Student: A tryptophan on one of the target's loops sits in the middle of this site. The target is an HTH LytTR-type domain-containing protein from Paenibacillus, possibly just one domain of it, and the binder is a nanobody.

Target: MYVSVTRSVEGIGMESIHVDDILFLETSQSRILVHTKDGVYYVPNTLERWMRAFGSIGQQFEMVDRCSIANLNRVRRIDPVWCRLYFDDNPSEGAKPCNVARSHYRKVANKIEEIRKA

Starting binder: QVQLVESGGGLVQAGGSLRLSCAASGYTSSIDRMGWFRQAPGKEREGVAAMYIDSGTTLYADSVKGRFTISRDKGKNTVYLQMDSLKPEDTATYYCAADLRFGDGSSQDQWGQGTQVTVSS

Computed backbone of the complex, before any changes:
């Protein structure tokens, strides 16, 4: 599945990215940011609508925060103290980590463990 | 913008204690969490302790539970890490960190420069 994204909030610089390249989505200033290893893009709609769309095609996206959904298949490491998801083996480089709300952490961590064992 | 300044690192013998301080300045009302990470040479940076500023809730790495205590100065944006019963394995650069949360739901990390803690056997 490919997703149409833009490089700016104004909708300029339209591109298509593969859903497997998406690390996480978050809201910022009434916009939805799409985080990838190559950069940050913008999409319209709501996180709930994107969650539903990804779920309909069997993608393992999870609501991790009221303002974020994460691609659990792309998670490389978690930090239980700070409730963070890392998408790189070297967390000092690469994409921004995704914060998980403390109330969601146990569920999210369990799902990641299930994916790793499957 | 928020600035973080750590202090209190140093050299200590195993079984000893140190107290780290982290003072935050600037737009500190945006701070959601404060605490510490550590990184030993050749290892990944790991979370050590965190405090949620509004609730005072604390979290600790399993390796430091019962030995380390995070606390804050009432009325200031300063957090402390009391490190007791130190082990050589605790040797690392300790970084103060803050997670900033803004009204639109966006977040940002802020890091200190780091302070060295060395525990000799």
């Amino acid at each position: 599945m490919y997703v149409s994204v833009t490089r700016s909030v104004e909708g300029i610089g339209m591109e298509s990215i593969h859903v497997d390249d998406i690390l996480f989505l978050e809201t910022s200033q009434s916009r939805i940011l799409v985080h990838t290893k190559d950069g940050v893009y913008y999409v319209p709609n709501t996180l709930e609508r994107w969650m539903r769309a990804f779920g309909s095609i069997g993608q393992q996206f999870e609501m991790v925060d009221r303002c974020s959904i994460a691609n659990l298949n792309r998670v490389r490491r978690i930090d239980p103290v700070w409730c963070r998801l890392y998408f790189d083996d070297n967390p000092s480089e690469g994409a921004k980590p995704c914060n998980v709300a403390r109330s969601h952490y146990r569920k999210v961590a369990n799902k990641i463990e299930e994916i790793r064992k499957a | 913008q928020v600035q973080l300044v750590e202090s209190g690192g140093g050299l200590v013998q195993a079984g000893g204690s140190l107290r780290l301080s982290c003072a935050a300045s600037g737009y500190t009302s945006s701070i959601d969490r404060m605490g510490w990470f550590r990184q030993a040479p050749g290892k990944e940076r790991e979370g050590v302790a965190a405090m949620y500023i509004d609730s005072g809730t604390t979290l600790y790495a399993d390796s430091v539970k019962g030995r380390f205590t995070i606390s804050r100065d009432k009325g200031k944006n300063t957090v402390y890490l009391q490190m007791d019963s130190l082990k050589p394995e605790d040797t690392a650069t300790y970084y103060c960190a803050a997670d900033l949360r803004f009204g639109d739901g966006s977040s940002q990390d802020q890091w200190g420069q780091g302070t060295q803690v060395t525990v000799s056997s």

How do they meet?

Tutor: Every structure and binding outcome here is computed, not measured. Numbering each chain sequentially, with no antibody scheme, that tryptophan is Trp82. The binder surrounds it with Arg33, Phe37, Ala49, Ala50 and Ala97, while CDR3 reaches the target's Gln29, Arg84 and Asn99. Each candidate is built on the best design so far and compared with it, and changes carry forward only if it ranks higher.

Student: What do Tyr52Ser and Ser106Gly do to the binder?

Tutor: The modelled interaction gets weaker. Tyr52 in CDR2 lies against the target's Arg102, whereas serine finds no lasting partner. Position 106 in CDR3 only grazes the target either way, so the missing ring is the likelier cause.

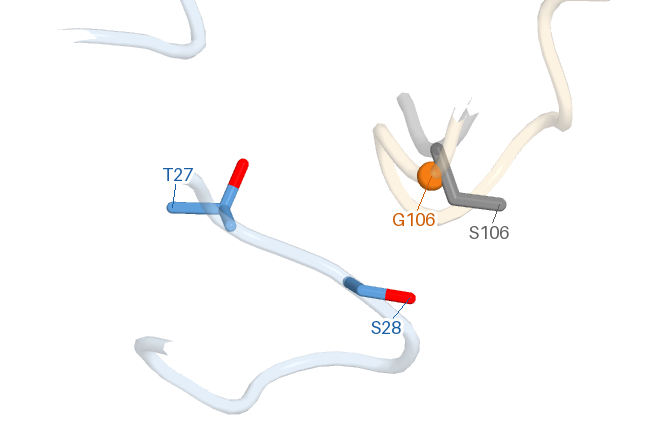
Ser106Gly near the target's Thr27 and Ser28, with the old side chain gray, the new one orange and target residues blue. These views use one predicted model apiece and draw its polar contacts as dashes; a bond that most other predictions lack is treated as absent in the text.

Student: And Leu59Gly with Asp104Ser?

Tutor: That candidate ranks lower, and cannot be placed reliably on the target. The binder's Leu59 in CDR2 rests against Val81 and Arg102, and its Asp104 in CDR3 against Gln29. Shrinking either could remove useful contact.

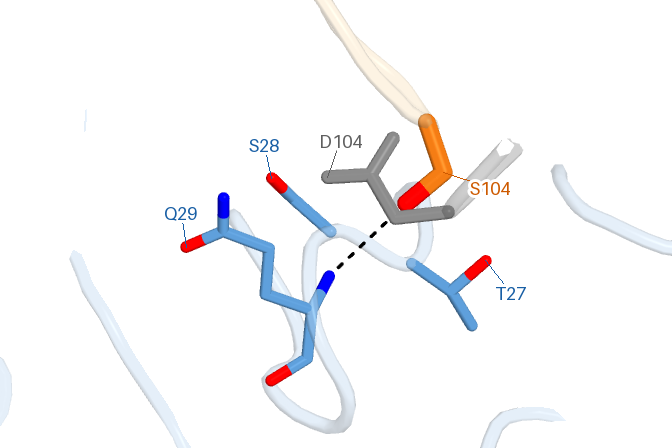
Asp104Ser beside the target's Thr27, Ser28 and Gln29.

Student: What about Arg33Leu, Ala50Phe and Asp99Glu?

Tutor: A large predicted loss, with no dependable pose. The binder's Arg33 in CDR1 lies against Trp82 and hydrogen-bonds to its backbone, a bond leucine's side chain cannot make. Phenylalanine might also crowd Trp82, and glutamate might disturb Asp99's hydrogen bond to the target's Asn99.

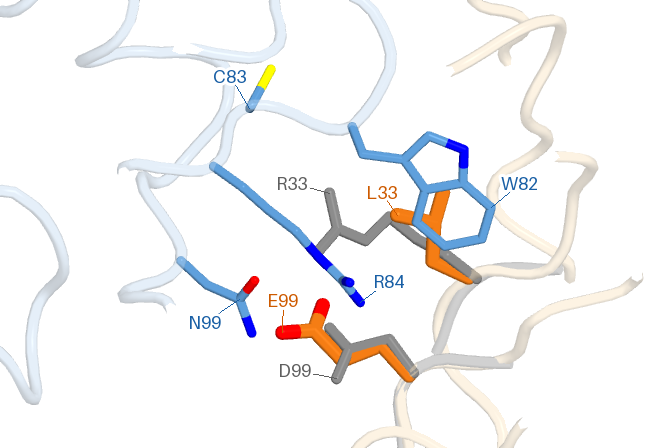
Arg33Leu and Asp99Glu overlaid on the earlier pose, near the target's Trp82, Arg84 and Asn99.

Student: How do Arg33Met and Ser107Asn fare?

Tutor: They are predicted to bind far worse, and the placement is uncertain. Methionine has much of arginine's reach but lacks its hydrogen-bond donors. The binder's Ser107, whose backbone bonds to the target's Lys96, changes too, so the blame cannot be divided.

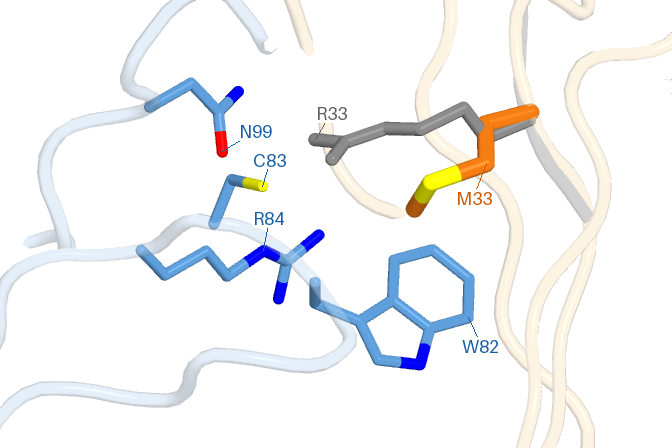
Arg33Met overlaid on the earlier pose, near the target's Trp82, Arg84 and Asn99.

Student: And Arg33Tyr with Asp104Thr?

Tutor: The modelled interface deteriorates sharply, leaving no trustworthy pose. Tyrosine can donate a hydrogen bond, but its rigid ring may not reproduce arginine's fit against Trp82. Threonine could also upset the contact with the target's Gln29.

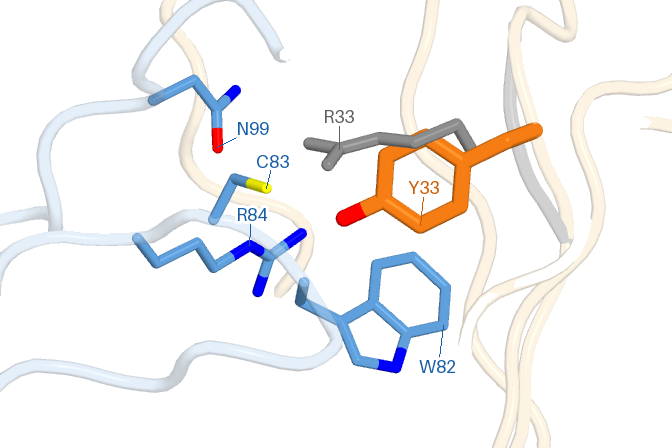
Arg33Tyr overlaid on the earlier pose, near the target's Trp82, Arg84 and Asn99.

Student: What does Asp99Leu do alone?

Tutor: It ranks higher and becomes the best design so far. This CDR3 position trades a hydrogen bond to the target's Asn99 for nonpolar contact with it. The binder's Ala50 and Tyr52 gain contacts with Val81, while Gly47 loses its bond to Asp79. Arg33 stops bonding to Asn99 but also escapes the like charge of Arg84. An uncharged side chain probably costs less to bury here.

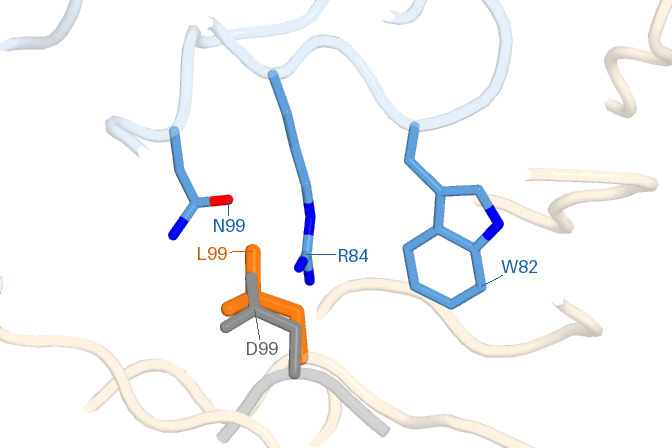
Asp99Leu beside the target's Trp82, Arg84 and Asn99.

Student: What about Tyr52Phe and Phe102His?

Tutor: The ranking is essentially unchanged, so neither is kept. Phenylalanine gives up the hydrogen bond to the target's Val81 backbone, but stays against Arg102 and adds Cys83, suggesting the hydroxyl is dispensable. The binder's position 102 has no consistent partner either way.

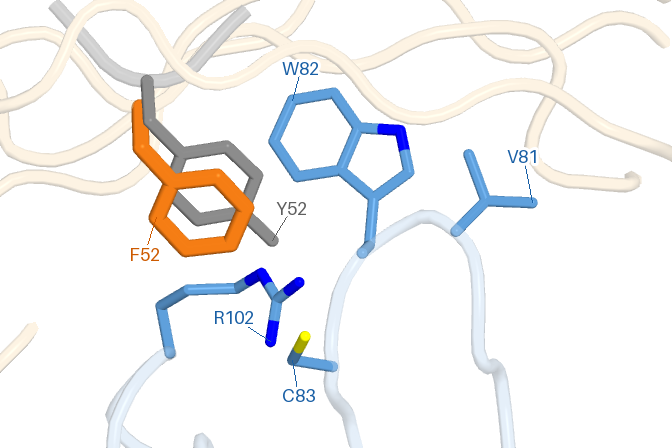
Tyr52Phe among the target's Val81, Trp82, Cys83 and Arg102.

Student: And Met34Leu with Tyr52Glu?

Tutor: The modelled interaction gets much weaker. Glutamate forms a salt bridge with the target's Arg102, but the binder's Ala49 loses its bond to Trp82, and Ala50 leaves Val81. Position 34 in CDR1 only brushes Trp82 before and after. Charge pairing seems a poor substitute for a ring, though Met34Leu could contribute.

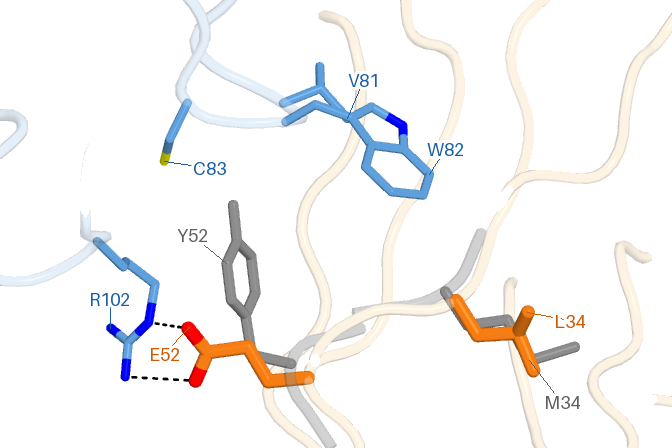
Tyr52Glu and Met34Leu with the target's Val81, Trp82, Cys83 and Arg102.

Student: How about Tyr52Phe, Gly105Asp and Ser107Thr?

Tutor: The modelled interface improves, and all three carry forward. Where glycine merely skimmed Cys67, the binder's Asp105 meets Ser28 and bonds to the Gln29 backbone, taking over from Asp104. Thr107 retains the bond to Asn99 but drops the one to Lys96, and Ser106 gains Glu26. Phe52 behaves as before, so the CDR3 changes are the likelier source, although none is isolated.

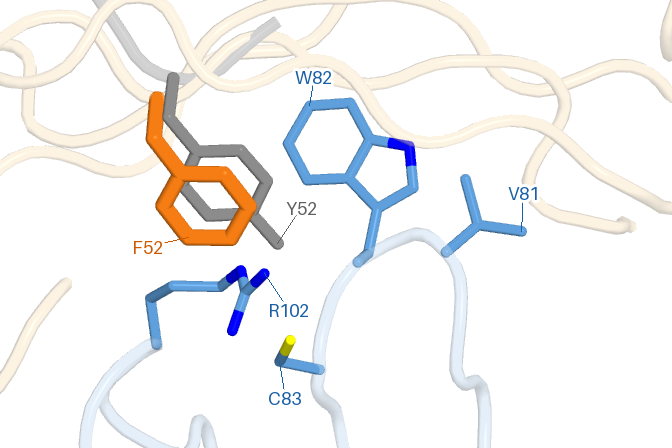
Tyr52Phe with the target's Val81, Trp82, Cys83 and Arg102.

Student: What happens with Gly103Leu, Asp105Ser and Asp109Lys?

Tutor: That candidate ranks far lower. In CDR3, lysine replaces a salt bridge to the target's Arg84 with a like charge, which probably repels it. Position 103 loses its backbone bond to Arg66, and position 105 shifts from Ser28 and Gln29 to Phe24.

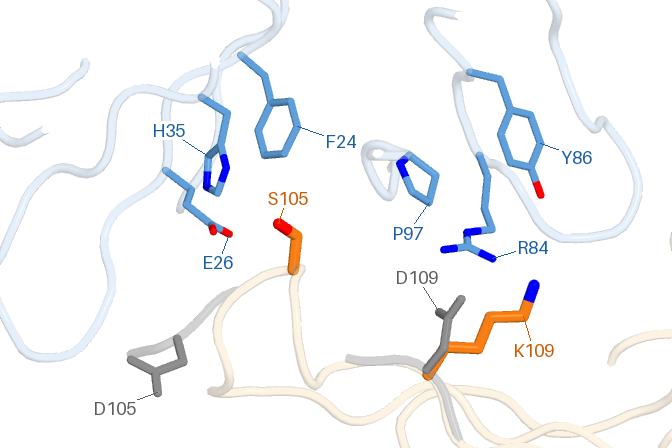
Asp105Ser and Asp109Lys near the target's Phe24, Glu26 and Arg84, with the old binder overlaid on the new pose.

Student: And Ala97Met with Asp104Gln?

Tutor: A predicted gain, making this the best design so far. The binder's Met97 keeps alanine's contact with Trp82 and may fill the space beside it more fully. Position 104 exchanges a salt bridge with the target's Arg66 for a bond from its own backbone to Thr27. The contacts don't reveal which change helps.

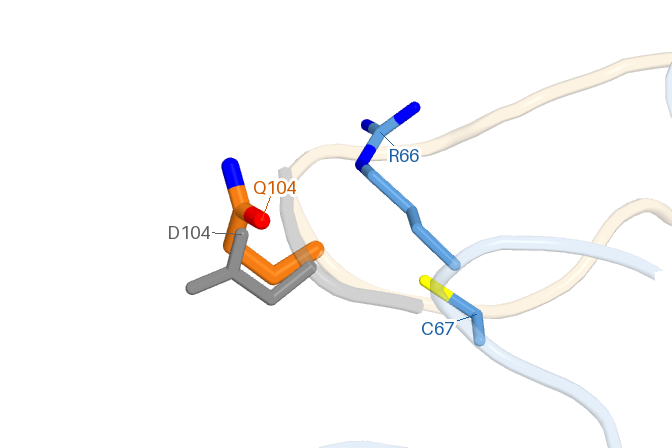
Asp104Gln near the target's Arg66 and Cys67.

Student: What about Ser106Tyr and Asp109Ser?

Tutor: They are predicted to bind worse. The binder's Ser106 hydrogen-bonds to Glu26 and the Thr27 backbone, while tyrosine, perhaps too bulky for that spot, lies against Asn99 instead. Ser109 hardly reaches the target's Arg84, so that salt bridge goes too.

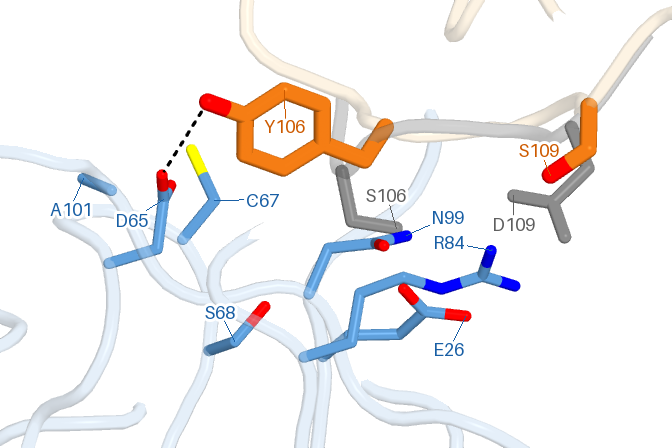
Ser106Tyr and Asp109Ser near the target's Glu26, Arg84 and Asn99.

Student: And Arg33Leu, Ala50Ser and Thr107His?

Tutor: The modelled interaction weakens greatly, with no reliable placement. Leucine cannot supply Arg33's bonds to the backbones of the target's Trp82 and Val100. Serine puts a polar group where Ala50 meets Val81 and Trp82, and histidine may not preserve Thr107's bond to Asn99.

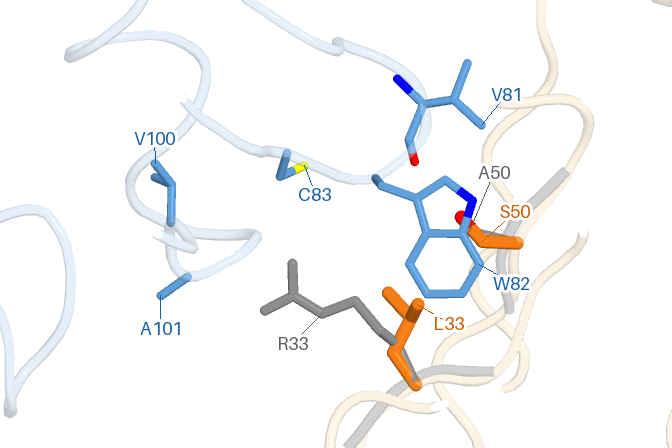
Arg33Leu and Ala50Ser overlaid on the earlier pose, near the target's Val81, Trp82 and Val100.

Student: How do Gly35Leu and Asp109Asn fare?

Tutor: They rank much lower, and the pose is doubtful. The binder's Gly35 in CDR1 just grazes Trp82, so leucine might take space the ring needs. Asparagine resembles aspartate but lacks the charge to pair with the target's Arg84.

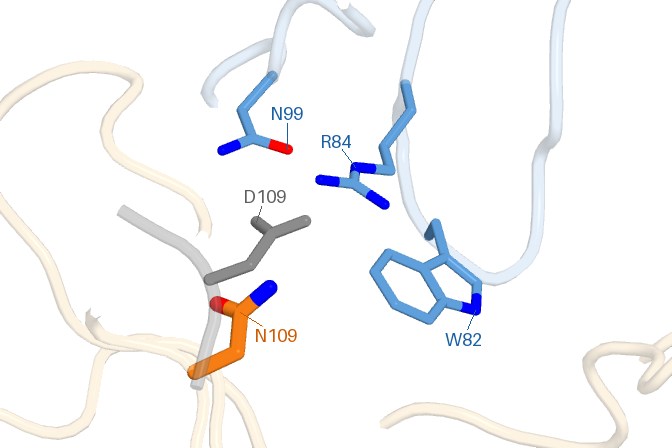
Asp109Asn near the target's Trp82, Arg84 and Asn99.

Student: What about Gly35Leu, Asp105Ser and Asp109Leu?

Tutor: A large predicted loss, again without a credible pose. The same crowding of Trp82 is possible, Leu109 offers the target's Arg84 no charge, and serine may not hold Ser28 and Gln29 as Asp105 does.

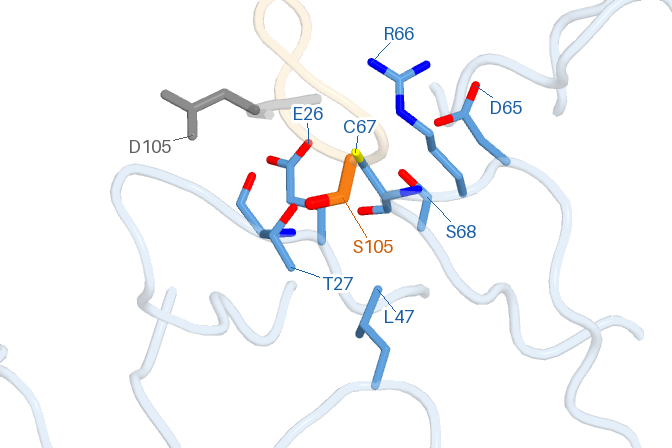
Asp105Ser overlaid on the earlier pose, near the target's Glu26, Thr27, Arg66 and Cys67.

Student: And Met34Phe, Gly103Ser and Thr107Asp?

Tutor: The modelled interface deteriorates. Position 107 loses its bond to the target's Asn99, and position 103 its slight touch on Arg66. The binder's Arg101 also loses its salt bridge to Asp65, suggesting CDR3 has shifted. Phe34, like methionine, only brushes Trp82.

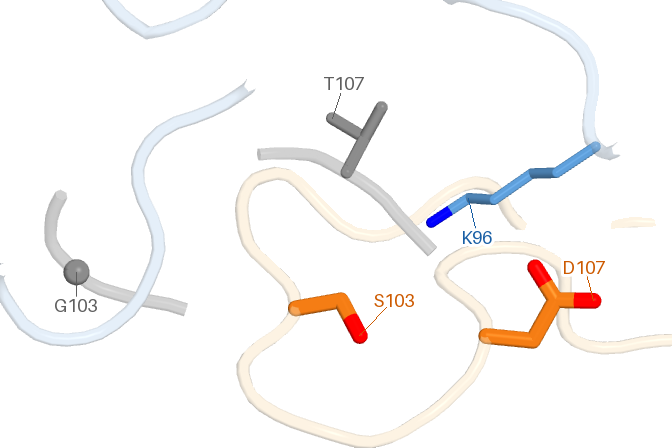
Thr107Asp and Gly103Ser near the target's Lys96, with the old binder overlaid on the new pose.

Student: Which design is best overall?

Tutor: The one carrying Tyr52Phe, Ala97Met, Asp99Leu, Asp104Gln, Gly105Asp and Ser107Thr. It ranks far above the start, and its interface is confidently predicted.

Final binder: QVQLVESGGGLVQAGGSLRLSCAASGYTSSIDRMGWFRQAPGKEREGVAAMFIDSGTTLYADSVKGRFTISRDKGKNTVYLQMDSLKPEDTATYYCMALLRFGQDSTQDQWGQGTQVTVSS

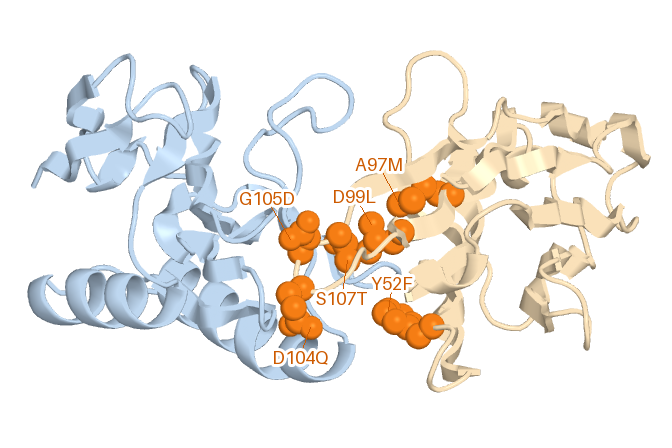
The final complex, with the target pale blue, the binder pale orange and side chains that differ from the start as orange spheres.

Student: So what does this target want from a binder?

Tutor: The predictions favor enclosing the target's Trp82 with the binder's Arg33, Phe37, Ala50 and Met97, with glycine at 35 apparently leaving room. They favor an aromatic ring at 52 against Arg102, leucine at 59 against Val81, and leucine over aspartate at 99, the only change tested alone.

Along CDR3, they favor polar partners: Asp105 for Ser28 and Gln29, a small Ser106 for Glu26 and Thr27, Thr107 for Asn99, and a negative charge at 109 for Arg84.

Avoid replacing the binder's Arg33, adding bulk at 35 or 106, removing the ring at 52, or neutralizing or reversing Asp109. Each comes with predicted losses, though always alongside other changes, so the individual lessons remain inferences.